The target was a phage ABA sandwich domain-containing protein from Novosphingobium resinovorum, with this sequence: MPWNATSTQIAEALRTADAPSREIDDRIWRWVNEKQWGVKGWRYDLEEAPRYTESVDAALTLLPLCDTGERFDYVLEHINGGLTIGCQVGTNDPDAVVFGCNDASAISRACLVAHHREFGR

Its site lay across a set of strands, where hydrophobic and polar side chains mixed, and extended into neighbouring loops and charged helix residues.

The starting design was a 76-residue minibinder with three helices: MRRRSKADDEAWREFMRALREVFAELTPEQQKEVIRAYEDLAAIAAYNGPLLDENGNVMNSTDIVLLAGEIVRRRS

A model of the two together, with the target as the first chain:
Amino acid sequence: MPWNATSTQIAEALRTADAPSREIDDRIWRWVNEKQWGVKGWRYDLEEAPRYTESVDAALTLLPLCDTGERFDYVLEHINGGLTIGCQVGTNDPDAVVFGCNDASAISRACLVAHHREFGR
Amino acid sequence: MRRRSKADDEAWREFMRALREVFAELTPEQQKEVIRAYEDLAAIAAYNGPLLDENGNVMNSTDIVLLAGEIVRRRS
Repeated sequence: MPWNATSTQIAEALRTADAPSREIDDRIWRWVNEKQWGVKGWRYDLEEAPRYTESVDAALTLLPLCDTGERFDYVLEHINGGLTIGCQVGTNDPDAVVFGCNDASAISRACLVAHHREFGR
Repeated sequence: MRRRSKADDEAWREFMRALREVFAELTPEQQKEVIRAYEDLAAIAAYNGPLLDENGNVMNSTDIVLLAGEIVRRRS
């Protein structure tokens, strides 16, 4: 996965991941810094990436913000005893569901998909 | 956007019911294959326009996940 991966490319990596990944966490962190601050390189080099693919709390920081400052709503569903985890952010349309290997990865993937849907990045 | 009540989520419930039914006959590896096939078909629908069933009706997400299950069963 390229260093300058788009939200779509990162979401694709999350689709195929079977476990938490520091490489994916680093790519999300770079994407966050570029999107939020427009800064290339230096900030994410100075701080460790949050554990987006492992920590639900970290993953939830990726939820898009409404104009009101509130985070988008999300739905998380465990299927087959938690072996399959589906998530969707900011919509009730089943076509928007995405899957991940754990809660955090499913949430992170759904957030990135929502960012692409809403903002095009 | 706020989460809908359970009463408003009928399409979601239908999709999840279908997915669970497909999974019930499959191994964990086949279940992963169903998810992969489902997402491939959904991407085709997004790129090329809606998928149509044998009667020319637009396939919803429930129809697509049932098709994904059928495809994976045929590979077995």

Every structure and every change in binding described here was computed, and none was measured.

I'd call the first variant, Q31L/Y38D, a loser for predicted binding. Both edits fell in binder helix 2, where an amide became hydrophobic and an aromatic ring became a short acid. Neither the start nor the variant could be placed reliably on the target, so contacts offered no explanation. The start remained the working design.

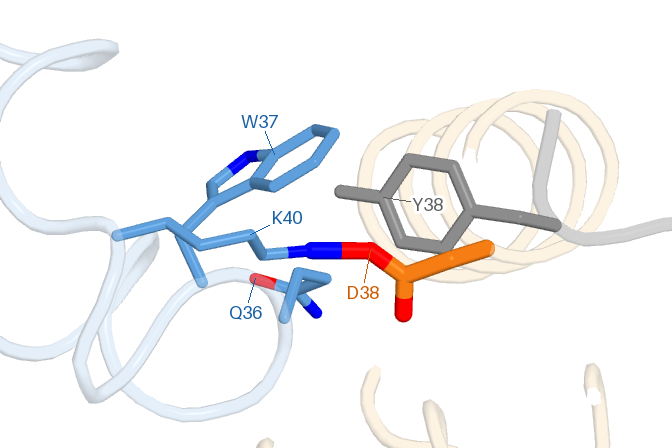
Y38D near target Gln36, Trp37 and Lys40, with the old binder laid onto the new pose, the old side chain gray, the new one orange and target residues blue. Only one of the repeated predictions is pictured each time, with dashes for its possible hydrogen bonds; the description keeps to bonds found in a majority of the models.

The R20K/E39A variant was predicted to engage the target less strongly than the working design did. It kept a positive charge in binder helix 1 and removed a negative one from helix 2. Placement stayed uncertain, leaving the cause open, and both edits were dropped.

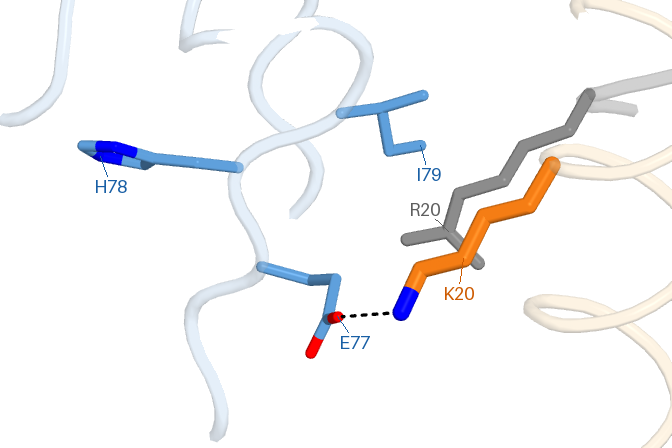
R20K with target Glu77, His78 and Ile79.

With A37V/S61N, predicted binding improved greatly. The binder now had a well-defined position, in which Asn61 of helix 3 rested against target Pro94 and hydrogen-bonded to target Asp95. An amide reaches farther than a serine hydroxyl, which may have suited this loop. Binder Val37, in helix 2, made no lasting target contact, though an indirect contribution could not be excluded. Both edits entered the working design.

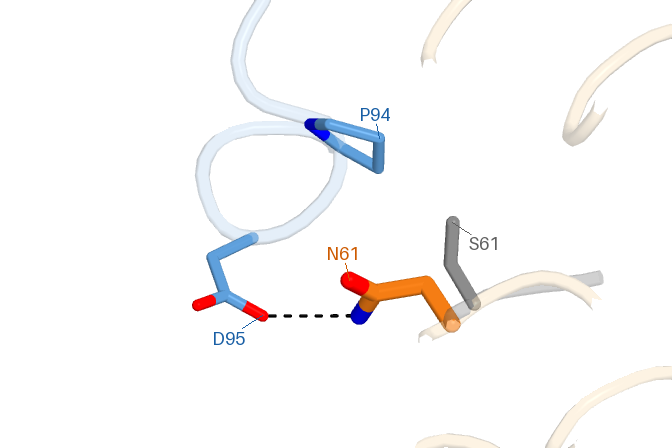
S61N with target Pro94 and Asp95.

What R2Y/I35V/Y38D did to modelled binding was weaken it sharply. Arg2, in the binder's N-terminal loop, had lain against target Phe72. In binder helix 2, Ile35 had packed against target Thr84 and Phe99, while Tyr38 grazed target Pro94. The variant had no dependable placement. Trimming a hydrophobic contact or adding an acid nearby could have hurt, but the edits could not be separated here, and none was kept.

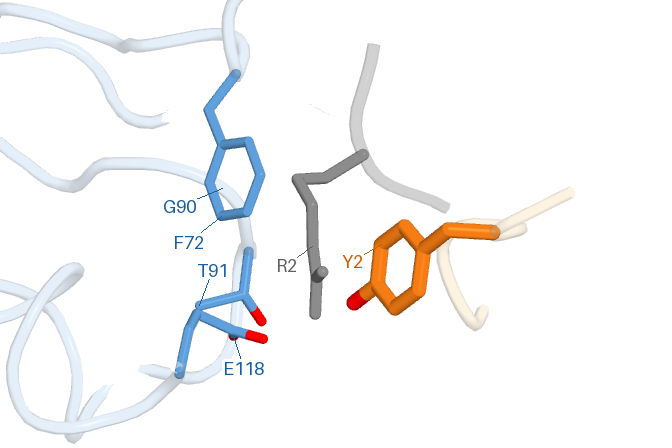
R2Y with target Phe72, Gly90, Thr91 and Glu118, the variant laid onto the earlier design's pose.

The binder bearing R2Y alone was predicted to engage the target more tightly than the working design. Where arginine had met target Phe72, tyrosine spread over target Asp73, Tyr74, Val75, Gly90, Thr91 and Asn92 and hydrogen-bonded to the Thr91 backbone. A broad ring with a polar tip seemed to suit that surface. New backbone hydrogen bonds joined binder Met1 to target Arg71 and Asp73, and binder Arg3 to target Asn92, although binder Trp12 lost its contact with that asparagine. R2Y was carried forward, and suspicion for the previous loss moved to I35V, Y38D or both.

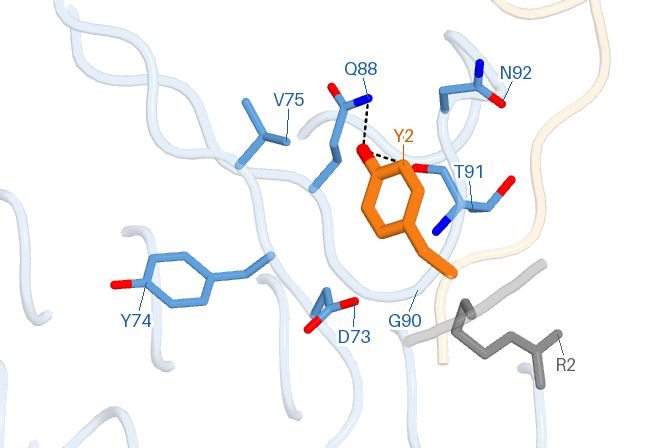
R2Y with target Asp73, Tyr74, Val75, Gln88, Gly90, Thr91 and Asn92.

The Y2F/M16L/R20E variant was expected to bind far less tightly than the working design. It removed the hydroxyl of binder Tyr2 and put a branched side chain in place of binder Met16, which had lain on target Glu77 and Ile79. It also reversed the charge of binder Arg20, a salt-bridge partner of target Glu77. Repulsion between the acids was a plausible cause, but no clear pose remained to check it against. The edits were discarded.

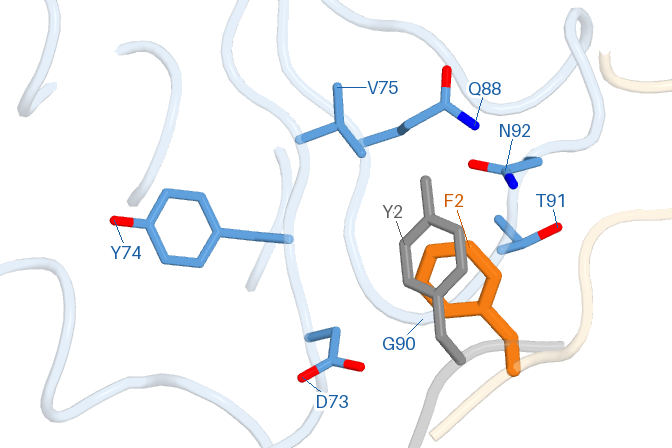
Y2F with target Asp73, Tyr74, Val75, Gln88, Gly90, Thr91 and Asn92.

I'd call Y2L/A11V a heavy loser for computed binding. Leucine offered neither the flat ring nor the hydroxyl of binder Tyr2. Valine added bulk where binder Ala11 had met target Pro94, and is also less comfortable in a helix. Either change might have accounted for the loss of a reliable pose, and the working design stood.

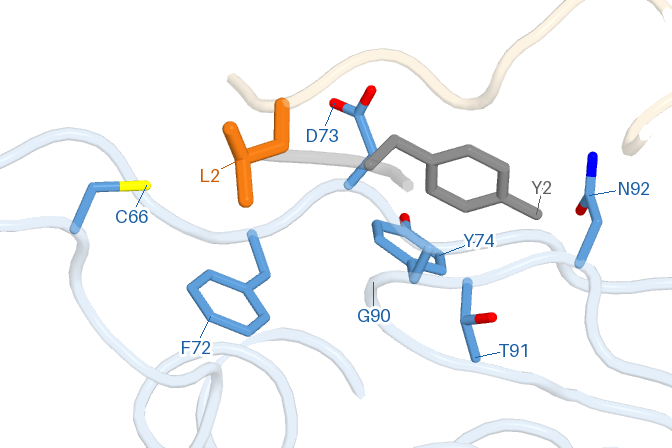
Y2L with target Cys66, Phe72, Asp73, Tyr74, Gly90, Thr91 and Asn92.

The L19F variant engaged the target far less strongly than the working design did in the prediction. In binder helix 1, phenylalanine touched target Ile79 and Phe99 just as leucine had. The differences appeared at the N-terminus: binder Met1 lost its backbone hydrogen bonds to target Arg71 and Asp73, and binder Tyr2 lost its bond to target Thr91, while the backbone of binder Ser5 gained one to target Asn92. The larger ring may have nudged the helix and disturbed the distant loop. Leucine was retained.

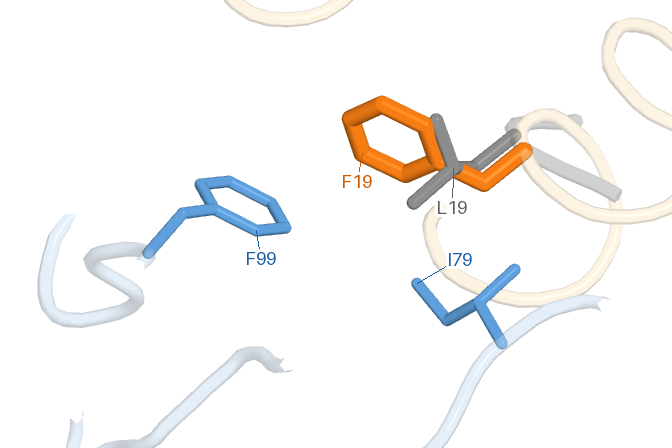
L19F with target Ile79 and Phe99.

With E39L/N61S, predicted binding worsened severely. Binder Glu39 had rested on target Arg15 and formed a salt bridge with target Arg109, a pairing leucine could not make. Returning binder position 61 to serine also removed the amide beside target Pro94 and Asp95. The binder's placement became uncertain, with either loss a possible cause, and neither edit was kept.

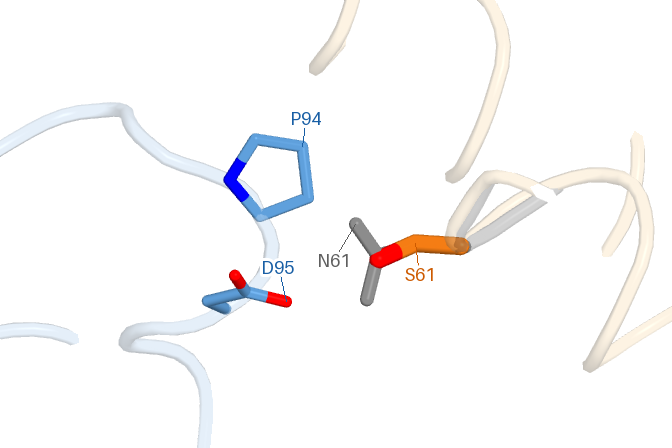
N61S with target Pro94 and Asp95, the variant laid onto the earlier design's pose.

What Y2R/P28E/R36D did to modelled binding was strengthen it. The pose shifted, and the restored binder Arg2 lay against target Cys66 and Phe72, its backbone paired with that of target Asp73. Binder Met1 left target Cys66, Arg71 and Asp73 for packing and a backbone hydrogen bond with target Thr91, and binder Arg3 gained a salt bridge with target Glu70.

In helix 2, binder Glu28 touched target Leu83 as proline had, and binder Asp36 only brushed target Arg15, as arginine had. A more negative helix may have suited the nearby target arginines. Since tyrosine had earlier beaten arginine at binder position 2, the reversal either depended on the new setting or was outweighed by the other edits. All three went into the working design.

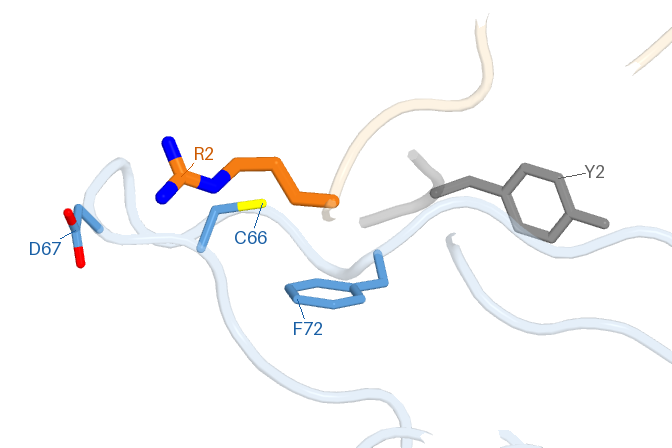
Y2R with target Cys66, Asp67 and Phe72, the old binder laid onto the new pose.

The binder bearing V22I/N48G was computed to engage the target about as tightly as the working design. Neither position, in binder helices 1 and 2 respectively, held a persistent target contact before or after, which probably explained the tolerance. A salt bridge appeared between binder Asp36 and target Arg15 without an evident net benefit. The working design was unchanged.

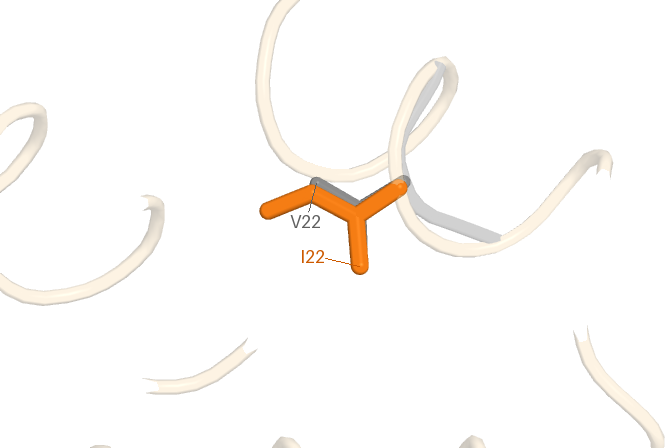
V22I, with no target residue close enough to be drawn.

The R2T/L19W/F23Y variant was expected to bind much less tightly than the working design. Threonine shortened the binder side chain beside target Cys66 and Phe72. Tryptophan enlarged binder position 19 over target Ile79 and Phe99, and tyrosine added a hydroxyl where binder Phe23 had met target Ile79 and Thr84. No trustworthy pose emerged. Crowding at position 19 would have agreed with L19F, though it was not isolated here. The variant was set aside.

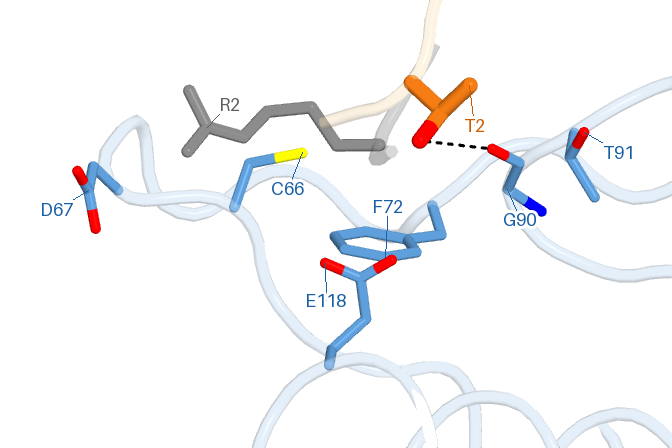
R2T with target Cys66, Asp67, Phe72, Gly90, Thr91 and Glu118.

I'd call M1G/W12N/M16R a loser for predicted binding, by a wide margin. Binder Trp12 had covered target Val75, Leu76, Glu77, Gly86, Cys87, Gln88 and Val97 and hydrogen-bonded to that glutamate, a footprint asparagine was too small to fill. Glycine stripped the side chain from binder Met1 beside target Thr91, and arginine brought charge to the contact of binder Met16 with target Glu77 and Ile79. The binder no longer settled convincingly. Losing the indole seemed the likeliest cause, and all three edits were dropped.

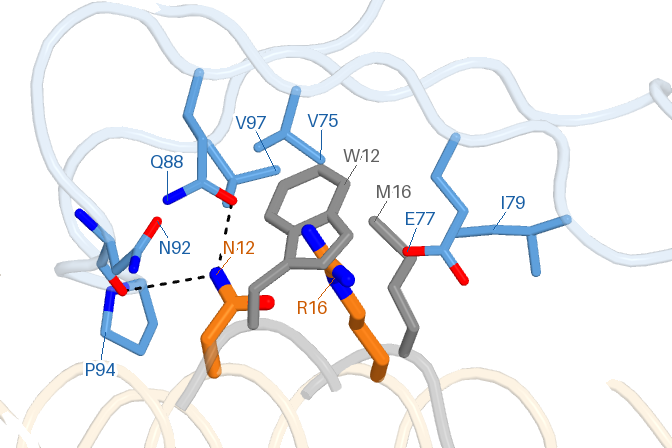
W12N and M16R with target Val75, Glu77, Ile79, Gln88, Asn92, Pro94 and Val97.

The M1F/R4Y/D40S variant was modelled as engaging the target far less strongly than the working design did. Binder Arg4 had run along target Asp73, Tyr74, Val75 and Gly90, hydrogen-bonding to target Gln88 and the Gly90 backbone, a pattern tyrosine was unlikely to reproduce. Serine could not keep the salt bridge from binder Asp40 to target Arg15, and phenylalanine put a rigid ring at the N-terminus. Without a clear pose, blame could not be divided, and no edit was carried forward.

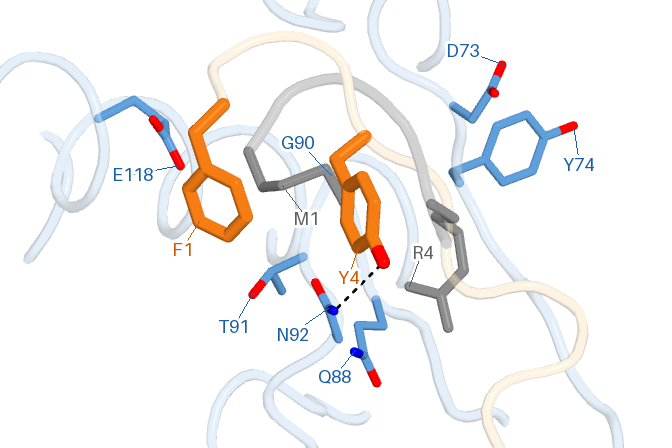
R4Y and M1F with target Asp73, Tyr74, Gln88, Gly90, Thr91, Asn92 and Glu118.

With N61S/G69A, computed binding worsened greatly. Binder Asn61 had hydrogen-bonded to the backbone of target Asp95, whereas binder Gly69, also in helix 3, had no regular target contact. Serine at position 61 again coincided with uncertain placement, which suggested that the amide mattered, although alanine might have disturbed the binder's own packing. The working design stood.

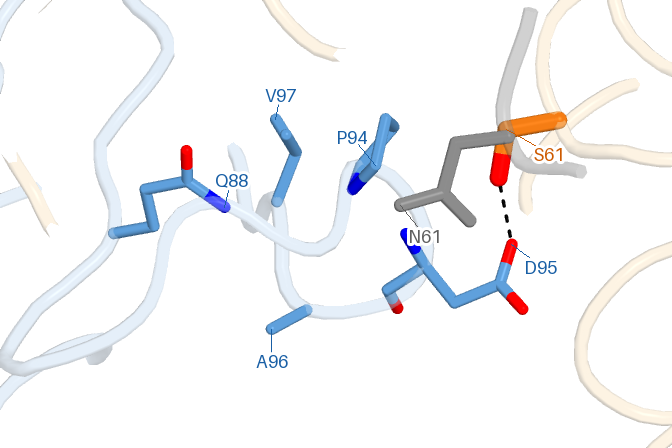
N61S with target Gln88, Pro94, Asp95, Ala96 and Val97.

What F15Y/R20L did to predicted binding was weaken it drastically. Binder Phe15 had sat on target Val97 and Phe99, where burying a hydroxyl could be costly. Binder Arg20 had formed a salt bridge with target Glu77, hydrogen-bonded to the target His78 backbone and leaned on target Ile79; leucine could offer only the packing. The variant could not be placed with confidence, and either edit might have been responsible. Neither was kept.

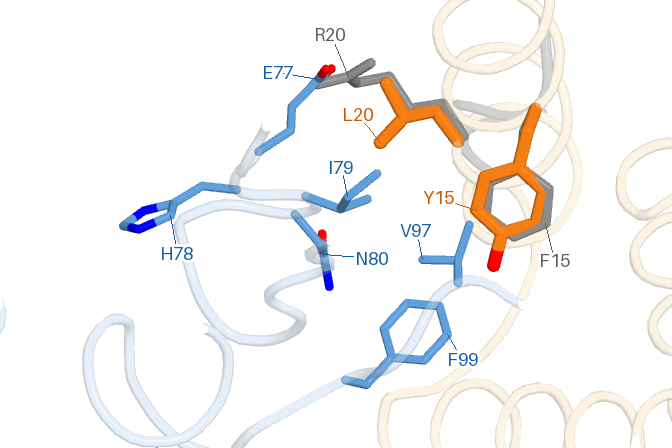
F15Y and R20L with target Glu77, His78, Ile79, Asn80, Val97 and Phe99, the variant laid onto the earlier design's pose.

The best design overall came from the Y2R/P28E/R36D variant and differed from the start by P28E/R36D/A37V/S61N. It had a confidently modelled interface and was predicted to bind far better than the start.

Its sequence was: MRRRSKADDEAWREFMRALREVFAELTEEQQKEVIDVYEDLAAIAAYNGPLLDENGNVMNNTDIVLLAGEIVRRRS

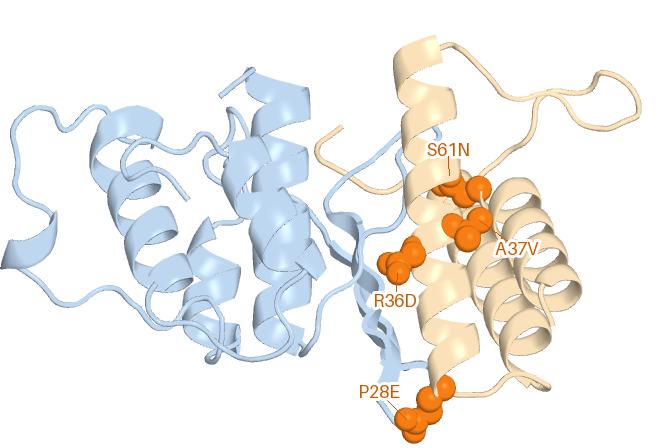
The final complex, with the target pale blue, the binder pale orange and the side chains that differ from the start as orange spheres.

The predictions favored a binder that laid a hydrophobic helix face across the target's strands. Binder Trp12 supplied a broad ring and a hydrogen bond to target Glu77, while binder Phe15, Met16, Leu19 and Phe23 covered the patch around target Ile79, Val97 and Phe99. Binder Ile35 and Tyr38 extended that packing from helix 2. At position 19, leucine was strongly preferred to phenylalanine.

Around this face, they favored matched polar partners: binder Arg20 for target Glu77, acids at binder positions 39 and 40 for the patch of target Arg15 and Arg109, and binder Asn61 for the loop at target Asp95. The binder's N-terminal loop contributed backbone hydrogen bonds, with Arg3 facing target Glu70 and Asp73 and Arg4 reaching target Gln88. Binder position 2 accommodated tyrosine or arginine, depending on the setting, and acids at positions 28 and 36 accompanied a predicted gain.

The predictions disfavored variants that enlarged binder Leu19, shrank Trp12, made the hydrophobic face more polar, removed the paired charges or returned Asn61 to serine. Only R2Y and L19F were tried alone, so the other preferences remained inferences from combined edits and modelled contacts.